Designing a minibinder against a Bhargavaea iron-sulfur cluster biosynthesis protein

Target sequence: MFAVSDASKEELAKRLQSAGRPFVRLRMRESCLLSLKLTLVESAQPGDREFSKDGFCFLINEGELHYFKGKTLDYLPDQTGFRQFEMID

Starting binder sequence: SKKGKKIYVAPEDFAAKHGISLLELKLLFLAFRKERPGKPQTAELFREHLARKLGRKEFASKPDETIEALFDQMMEQLNQ

Backbone model:
Amino acid sequence: MFAVSDASKEELAKRLQSAGRPFVRLRMRESCLLSLKLTLVESAQPGDREFSKDGFCFLINEGELHYFKGKTLDYLPDQTGFRQFEMID
Amino acid sequence: SKKGKKIYVAPEDFAAKHGISLLELKLLFLAFRKERPGKPQTAELFREHLARKLGRKEFASKPDETIEALFDQMMEQLNQ
Repeated sequence: MFAVSDASKEELAKRLQSAGRPFVRLRMRESCLLSLKLTLVESAQPGDREFSKDGFCFLINEGELHYFKGKTLDYLPDQTGFRQFEMID
Repeated sequence: SKKGKKIYVAPEDFAAKHGISLLELKLLFLAFRKERPGKPQTAELFREHLARKLGRKEFASKPDETIEALFDQMMEQLNQ
């Protein structure tokens, strides 16, 4: 479905260990630009599809799968120097 | 704070909750770091910085686990 960079794996592992939550939910918000919303959650919601990948359990709403197909989840600095999760090609 | 296990606070969620942009929060954090060269940069001092810059007395009145987690997260996001 999508790839996960080594930087993302490292950061996700840290956050999941700290949060004590089993799922990584990915949402794609669209207002003026597409932007990734990544949250750590206790459970799936109706309409979520689960993807077990690289030792992580991802949740993506079925209607949003097309935003993630063929992309890479990465963890990169933005223009202010703060690293954040992004979906990149 | 919790027993050696910290909570995760998304900076964008914190900013939205308090009516500021994520960019504004990032700039406040950067300003905090620049105002204290060679001095401790702790979650308590950051909390006081936010209280002053945002005019929010509630931030200064007691320790805040959410702000401690925010501070730790922003330090990590910037330093790596």

All structures and binding effects described here are predicted by computation, and none has been measured.

1. Q: Binder residue L23, in helix 2, only grazes the target's T80. L23I: keep or toss, binding-wise?

A: Either. Predicted binding is about the same, so the starting design stays. Isoleucine grazes T80 too, and such a marginal contact probably cares little where the side chain branches.

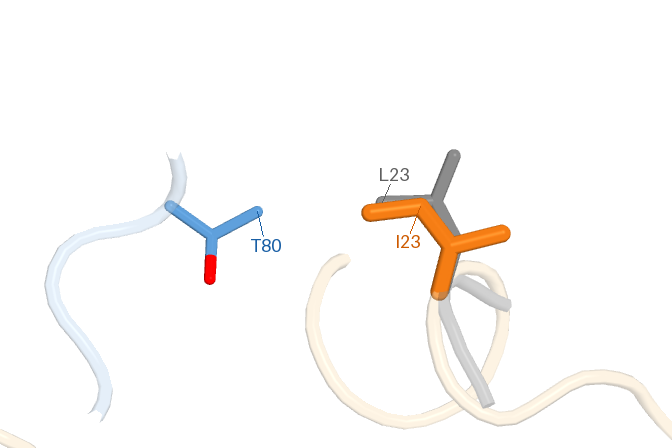
L23I beside target T80, with the old side chain in gray, the new one in orange and target residues in blue. Throughout, dashed lines are the polar contacts of just the one model drawn; the text goes by what most predictions agree on, which may be fewer bonds.

2. Q: The binder's L30, also in helix 2, rests against target F82. What's the predicted binding outcome of L30T?

A: No meaningful shift, and the change is not kept. The smaller, more polar threonine hardly reaches F82, but the binder's other contacts with that ring may make up for it.

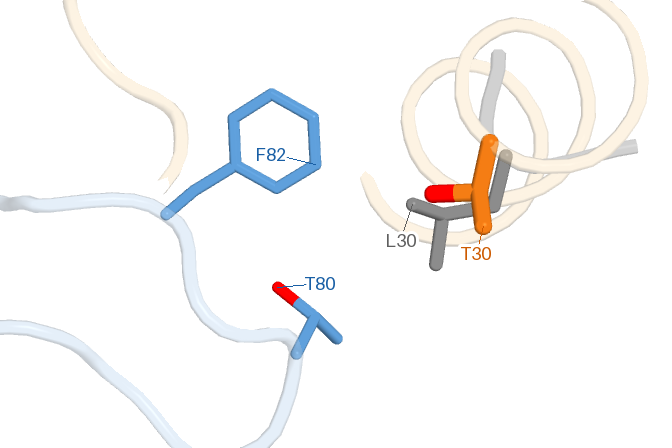
L30T with target T80 and F82.

3. Q: K26, in binder helix 2, forms a salt bridge with target D78 and lies against T80 and F82. Is the effect of K26I on predicted affinity positive, negative, or null?

A: Strongly negative, and the mutant has no reliable docking position. Lysine offers both a greasy stem for packing and a charged tip for D78. Isoleucine is shorter and uncharged, so it probably cannot do both jobs.

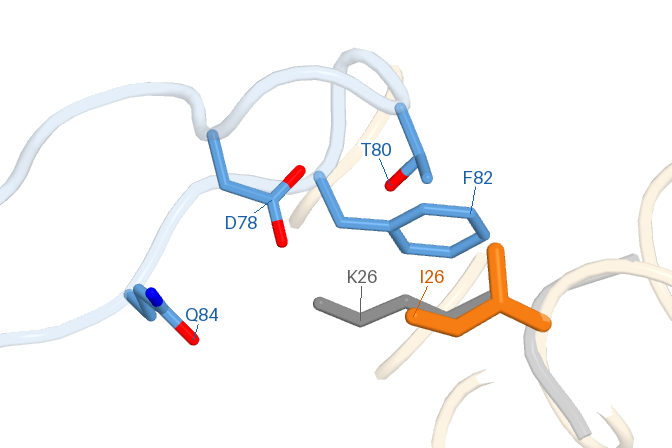
K26I laid onto the earlier design's pose, with target D78, T80, F82 and Q84.

4. Q: Binder E12, in helix 1, brushes target K37, while L78, in helix 4, packs against target G81 and F82. Is the mutant with E12Y and L78H predicted to bind worse than the best design so far?

A: Yes, it is worse, and its placement on the target is uncertain. A polar histidine ring may fit poorly where leucine sat, but the two changes cannot be judged separately.

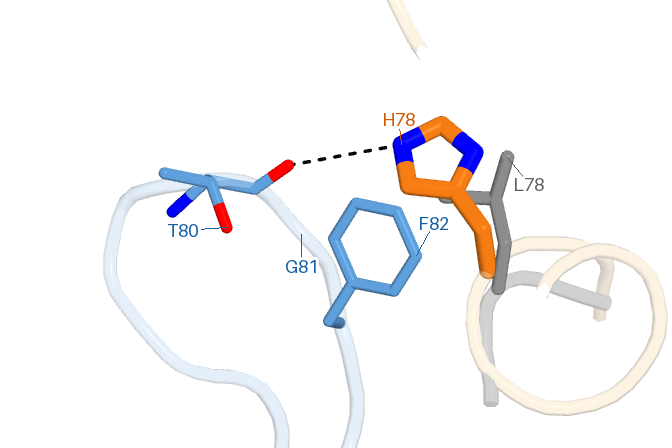
L78H with target T80, G81 and F82.

5. Q: Would you expect L78V alone, shortening the leucine that meets target G81 and F82, to loosen the binder's hold?

A: No, the modelled hold is essentially unchanged, and leucine stays. Valine loses G81 but still touches F82, suggesting that a compact hydrophobic side chain is enough here.

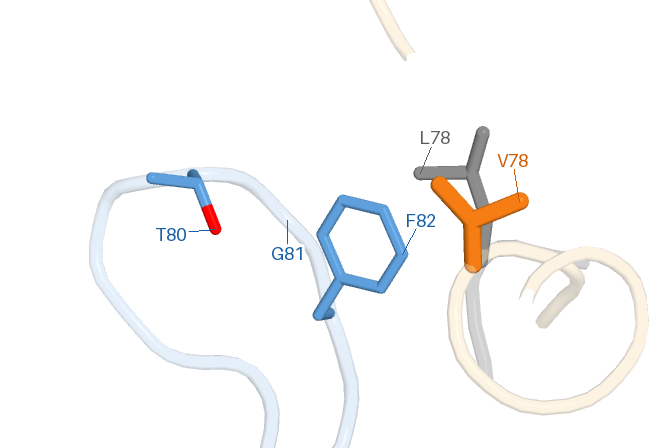
L78V with target T80, G81 and F82.

6. Q: E76, in binder helix 4, sits near the like-charged target E11 and makes a backbone hydrogen bond to target R83. Say we engineered E76W into the binder. Gain, loss, or no real change in binding?

A: No real change is predicted, so glutamate remains. Tryptophan removes the like-charge pairing and keeps the backbone bond, and both it and binder Q73 now hydrogen-bond to E11. These contacts do not explain why nothing is gained.

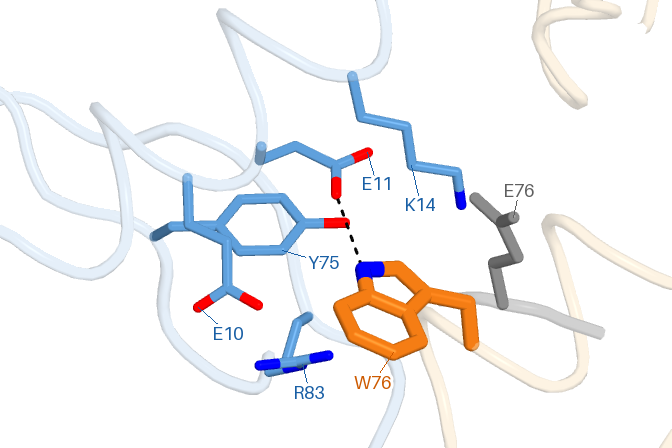
E76W with target E10, E11, K14, Y75 and R83.

7. Q: The binder's E12 makes only glancing contact with target K37. E12S: keep or toss?

A: Either. Computed binding is unaffected, and the change is not carried forward. Serine has no lasting contact with the target, so the glutamate seems to contribute little in this design.

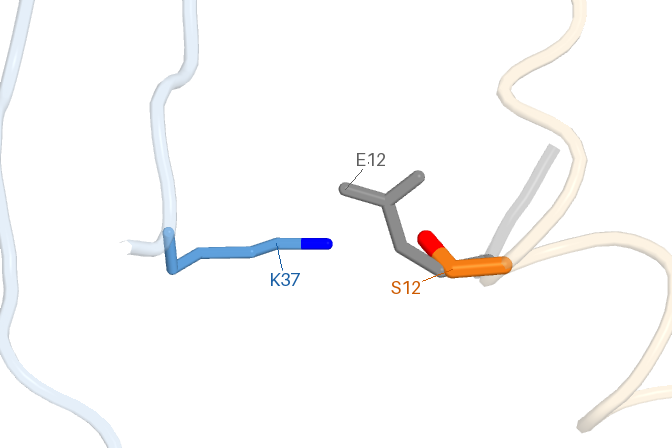
E12S with target K37.

8. Q: Binder E76 lies near target E11 and bonds through the backbone to R83, and binder L78 covers target G81 and F82. What's the predicted binding outcome of E76L with L78F?

A: A reduction, with no dependable pose. Position 76 tolerates tryptophan, so suspicion leans toward crowding by the phenylalanine. Both mutants with a ring at 78 fare worse, though each carries a second change.

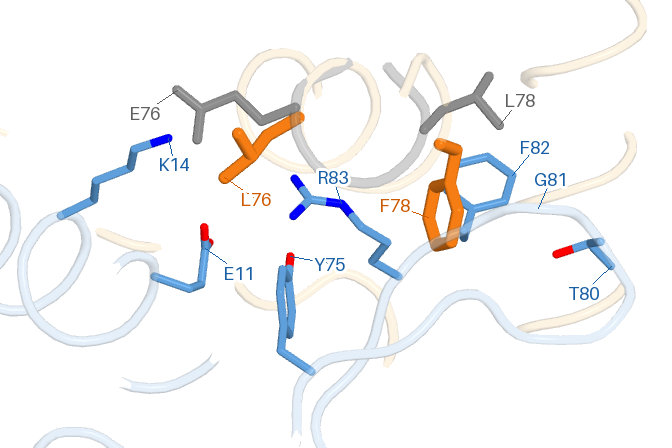
E76L and L78F laid onto the earlier design's pose, with target E11, K14, Y75, T80, G81, F82 and R83.

9. Q: M74, in binder helix 4, presses on target F82. Is the effect of M74T on predicted affinity positive, negative, or null?

A: Negative, and the mutant cannot be placed with confidence. Threonine is short, polar and less suited to a helix, so it probably cannot replace methionine's long, flexible reach to the ring.

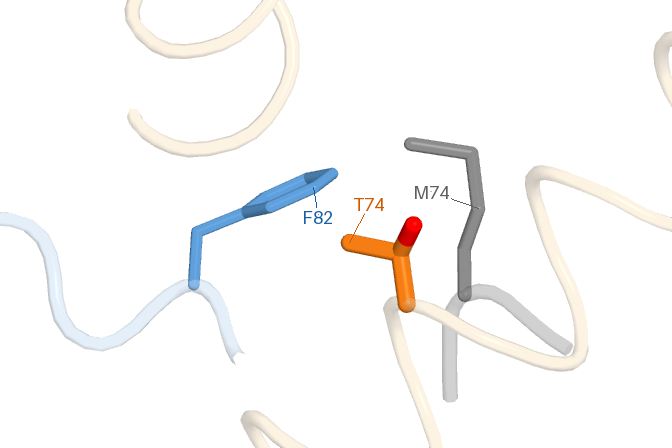
M74T with target F82.

10. Q: M74A trims that same methionine on target F82 to a methyl group. Is this mutant predicted to bind worse than the best design so far?

A: Yes, it is worse, again without a trustworthy pose. Alanine is nonpolar and favors helices, so the likely fault it shares with threonine is too little length.

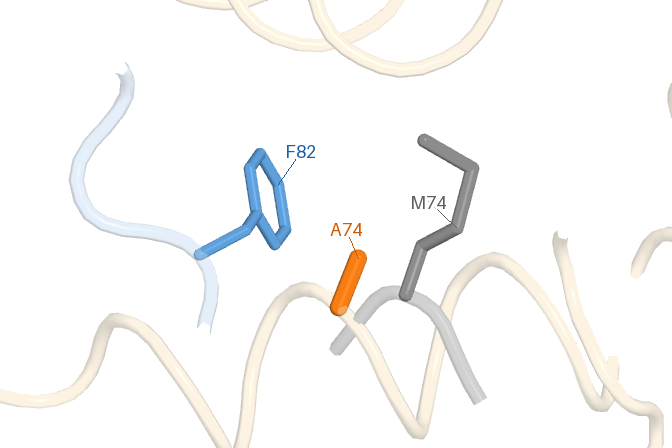
M74A with target F82.

11. Q: Binder Y8, in a loop, stacks against and hydrogen-bonds to target R15, while K26 engages target D78, T80 and F82. Would you expect Y8Q with K26I to loosen the binder's hold?

A: Yes, the predicted hold loosens greatly, and no convincing pose emerges. K26I alone already causes a large loss, so this says little about Y8Q beyond its failure to rescue the design.

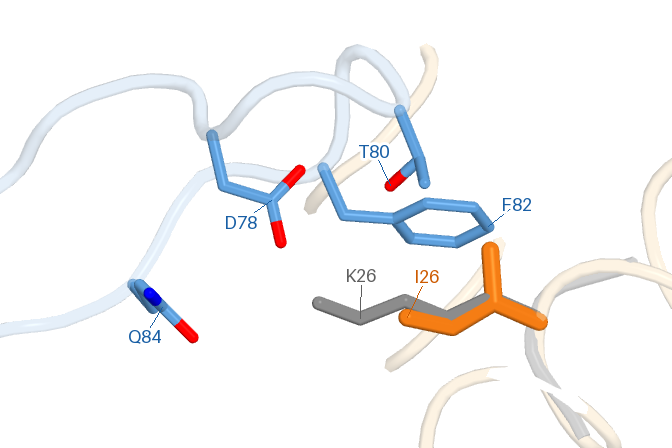
K26I laid onto the earlier design's pose, with target D78, T80, F82 and Q84.

12. Q: The binder's loop residue A10 has no stable target contact, and L23 skims target T80. Say we engineered in A10D and L23I. Gain, loss, or no real change in binding?

A: A predicted gain, and this mutant becomes the best design so far. D10 forms a salt bridge with target K37, binder E12 gains one with target R29, and I23 makes no steady contact. Since L23I alone is neutral, the likely source is the added negative charge facing these basic strand residues.

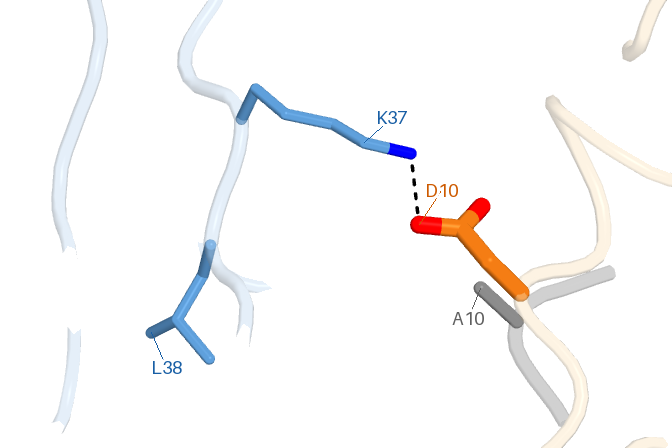
A10D with target K37 and L38.

13. Q: In the binder's opening loop, K5 has no regular target partner, while Y8 packs and hydrogen-bonds with target R15. K5V with Y8N: keep or toss?

A: Toss; predicted binding worsens. Neither new residue holds a contact, the binder shifts, and its E76 loses the backbone bond to target R83. Losing the tyrosine's broad ring is a plausible cause, although K5V may contribute.

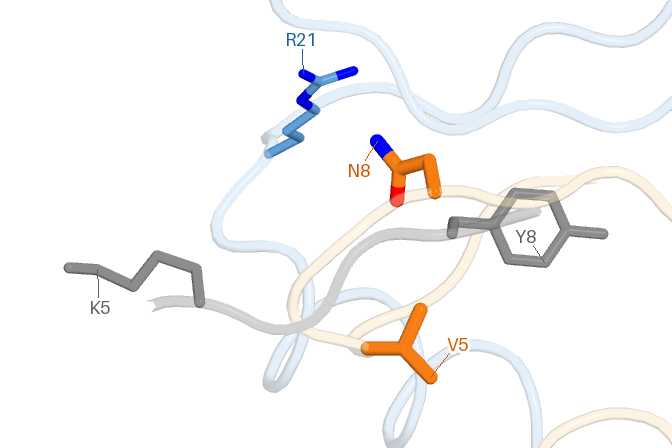
Y8N and K5V, with the old binder laid onto the new pose and target R21 drawn.

14. Q: Q77, in binder helix 4, shares a backbone-to-backbone hydrogen bond with target R83. What's the predicted binding outcome of Q77D?

A: A large improvement, and it joins A10D and L23I in the best design so far. Aspartate keeps the backbone bond and adds a salt bridge to target R15, a hydrogen bond to Y75 and packing on F82. Binder Y8 also settles against target S18, A19 and L40. These gains apparently outweigh having a negative charge near target E11.

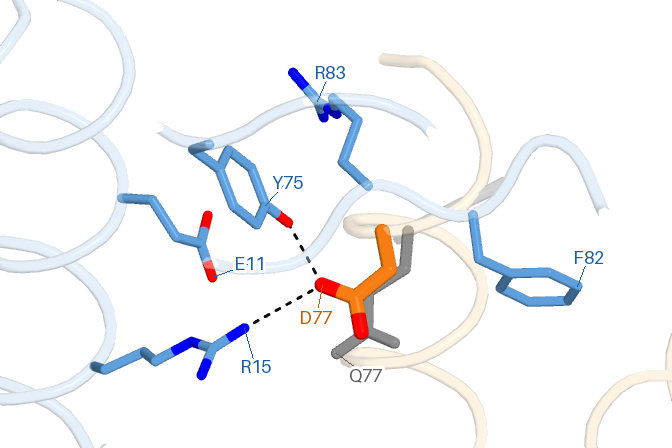
Q77D with target E11, R15, Y75, F82 and R83.

15. Q: Binder L30 leans on target F82, and the terminal Q80 now just brushes target R83. Is the effect of L30T with Q80F on predicted affinity positive, negative, or null?

A: Strongly negative, with no well-defined pose. L30T is neutral in the starting design, which points toward the bulky phenylalanine or the combination. Q80's faint contact does not explain so large a loss.

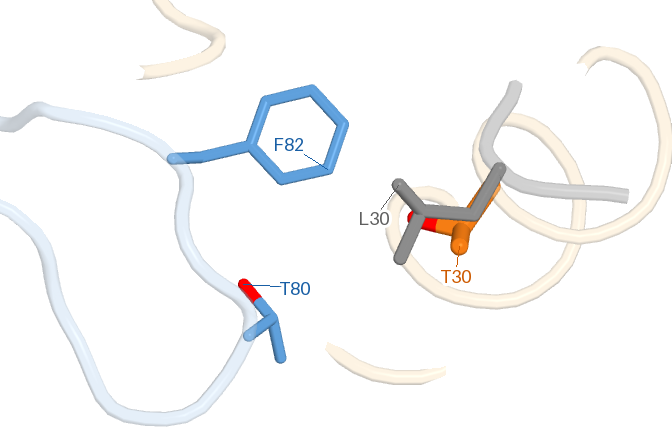
L30T with target T80 and F82.

16. Q: Binder D10 pairs with target K37. Binder E76 now lies against target E11 and forms salt bridges with K14 and R83, besides its backbone bond to R83. Is the mutant with D10Y and E76D predicted to bind worse than the best design so far?

A: Yes, far worse. Y10 gives up K37 and packs on target R15, while binder Y8 loses R15 and A19. D76 keeps K14 and the backbone bond but not the R83 salt bridge. New links from binder E12 to R15 and binder K26 to target Q84 do not compensate. The new tyrosine may displace Y8, but neither change is tested alone.

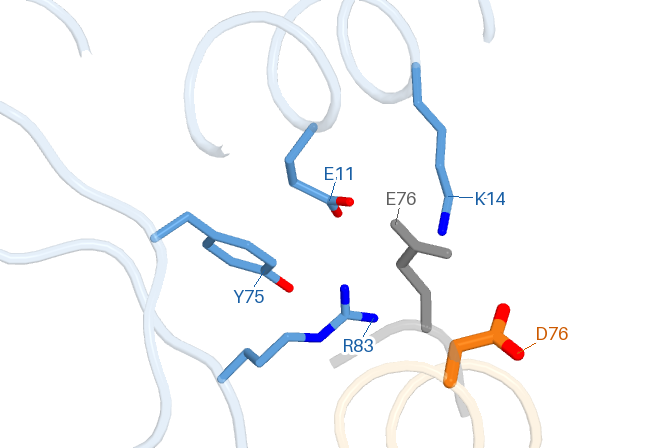
E76D with target E11, K14, Y75 and R83.

17. Q: The binder's loop residue I7 lightly touches target S18. Would you expect I7V to loosen the hold?

A: No, the computed hold is about the same, and isoleucine stays. Valine touches S18 just as lightly, so the missing carbon probably does little at this edge.

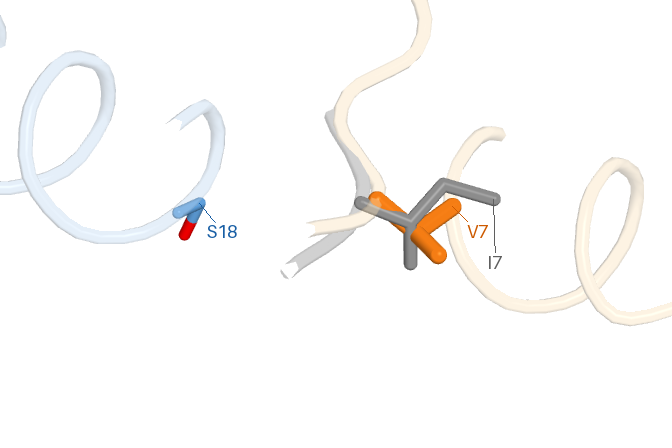
I7V with target S18.

The best design overall is mutant 14, which carries A10D, L23I and Q77D and is predicted to bind far better than the starting design.

Its sequence: SKKGKKIYVDPEDFAAKHGISLIELKLLFLAFRKERPGKPQTAELFREHLARKLGRKEFASKPDETIEALFDQMMEDLNQ

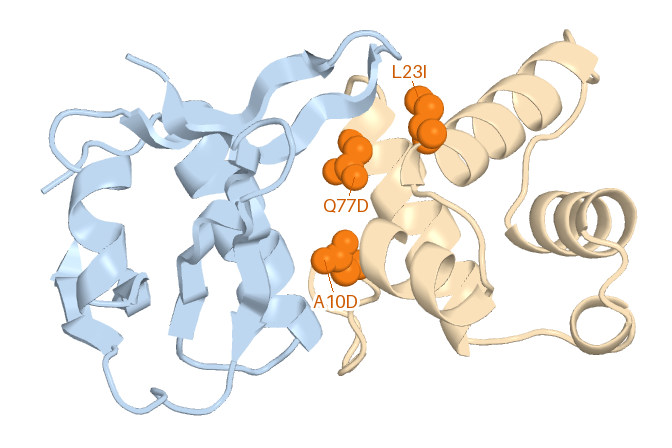
The final complex, with the target in pale blue, the binder in pale orange and side chains that differ from the start as orange spheres.

So what does this target want from a binder? The predictions favor hydrophobic side chains around its F82, supplied by binder F29, L30, M74 and L78. Position 74 appears to need length, while 78 accepts leucine or valine. Binder K26 adds packing there and a positive charge for target D78.

Around that center, the predictions favor acidic residues facing the target's basic ones: binder D10, E12 and D13 toward K37, E12 also toward R29, E76 toward K14 and R83, and above all D77 toward R15 and the neighboring Y75. They also favor keeping binder Y8 against target R15, and the backbone bonds from binder 76 and 77 to target R83. Binder positions 7 and 23 tolerate conservative swaps.

The clearest things to avoid are trading K26 for a short hydrophobic residue and shortening M74. Rings at binder positions 10, 78 or 80 and the loss of Y8 also accompany weaker predicted binding, though only in paired changes, so those warnings are less certain.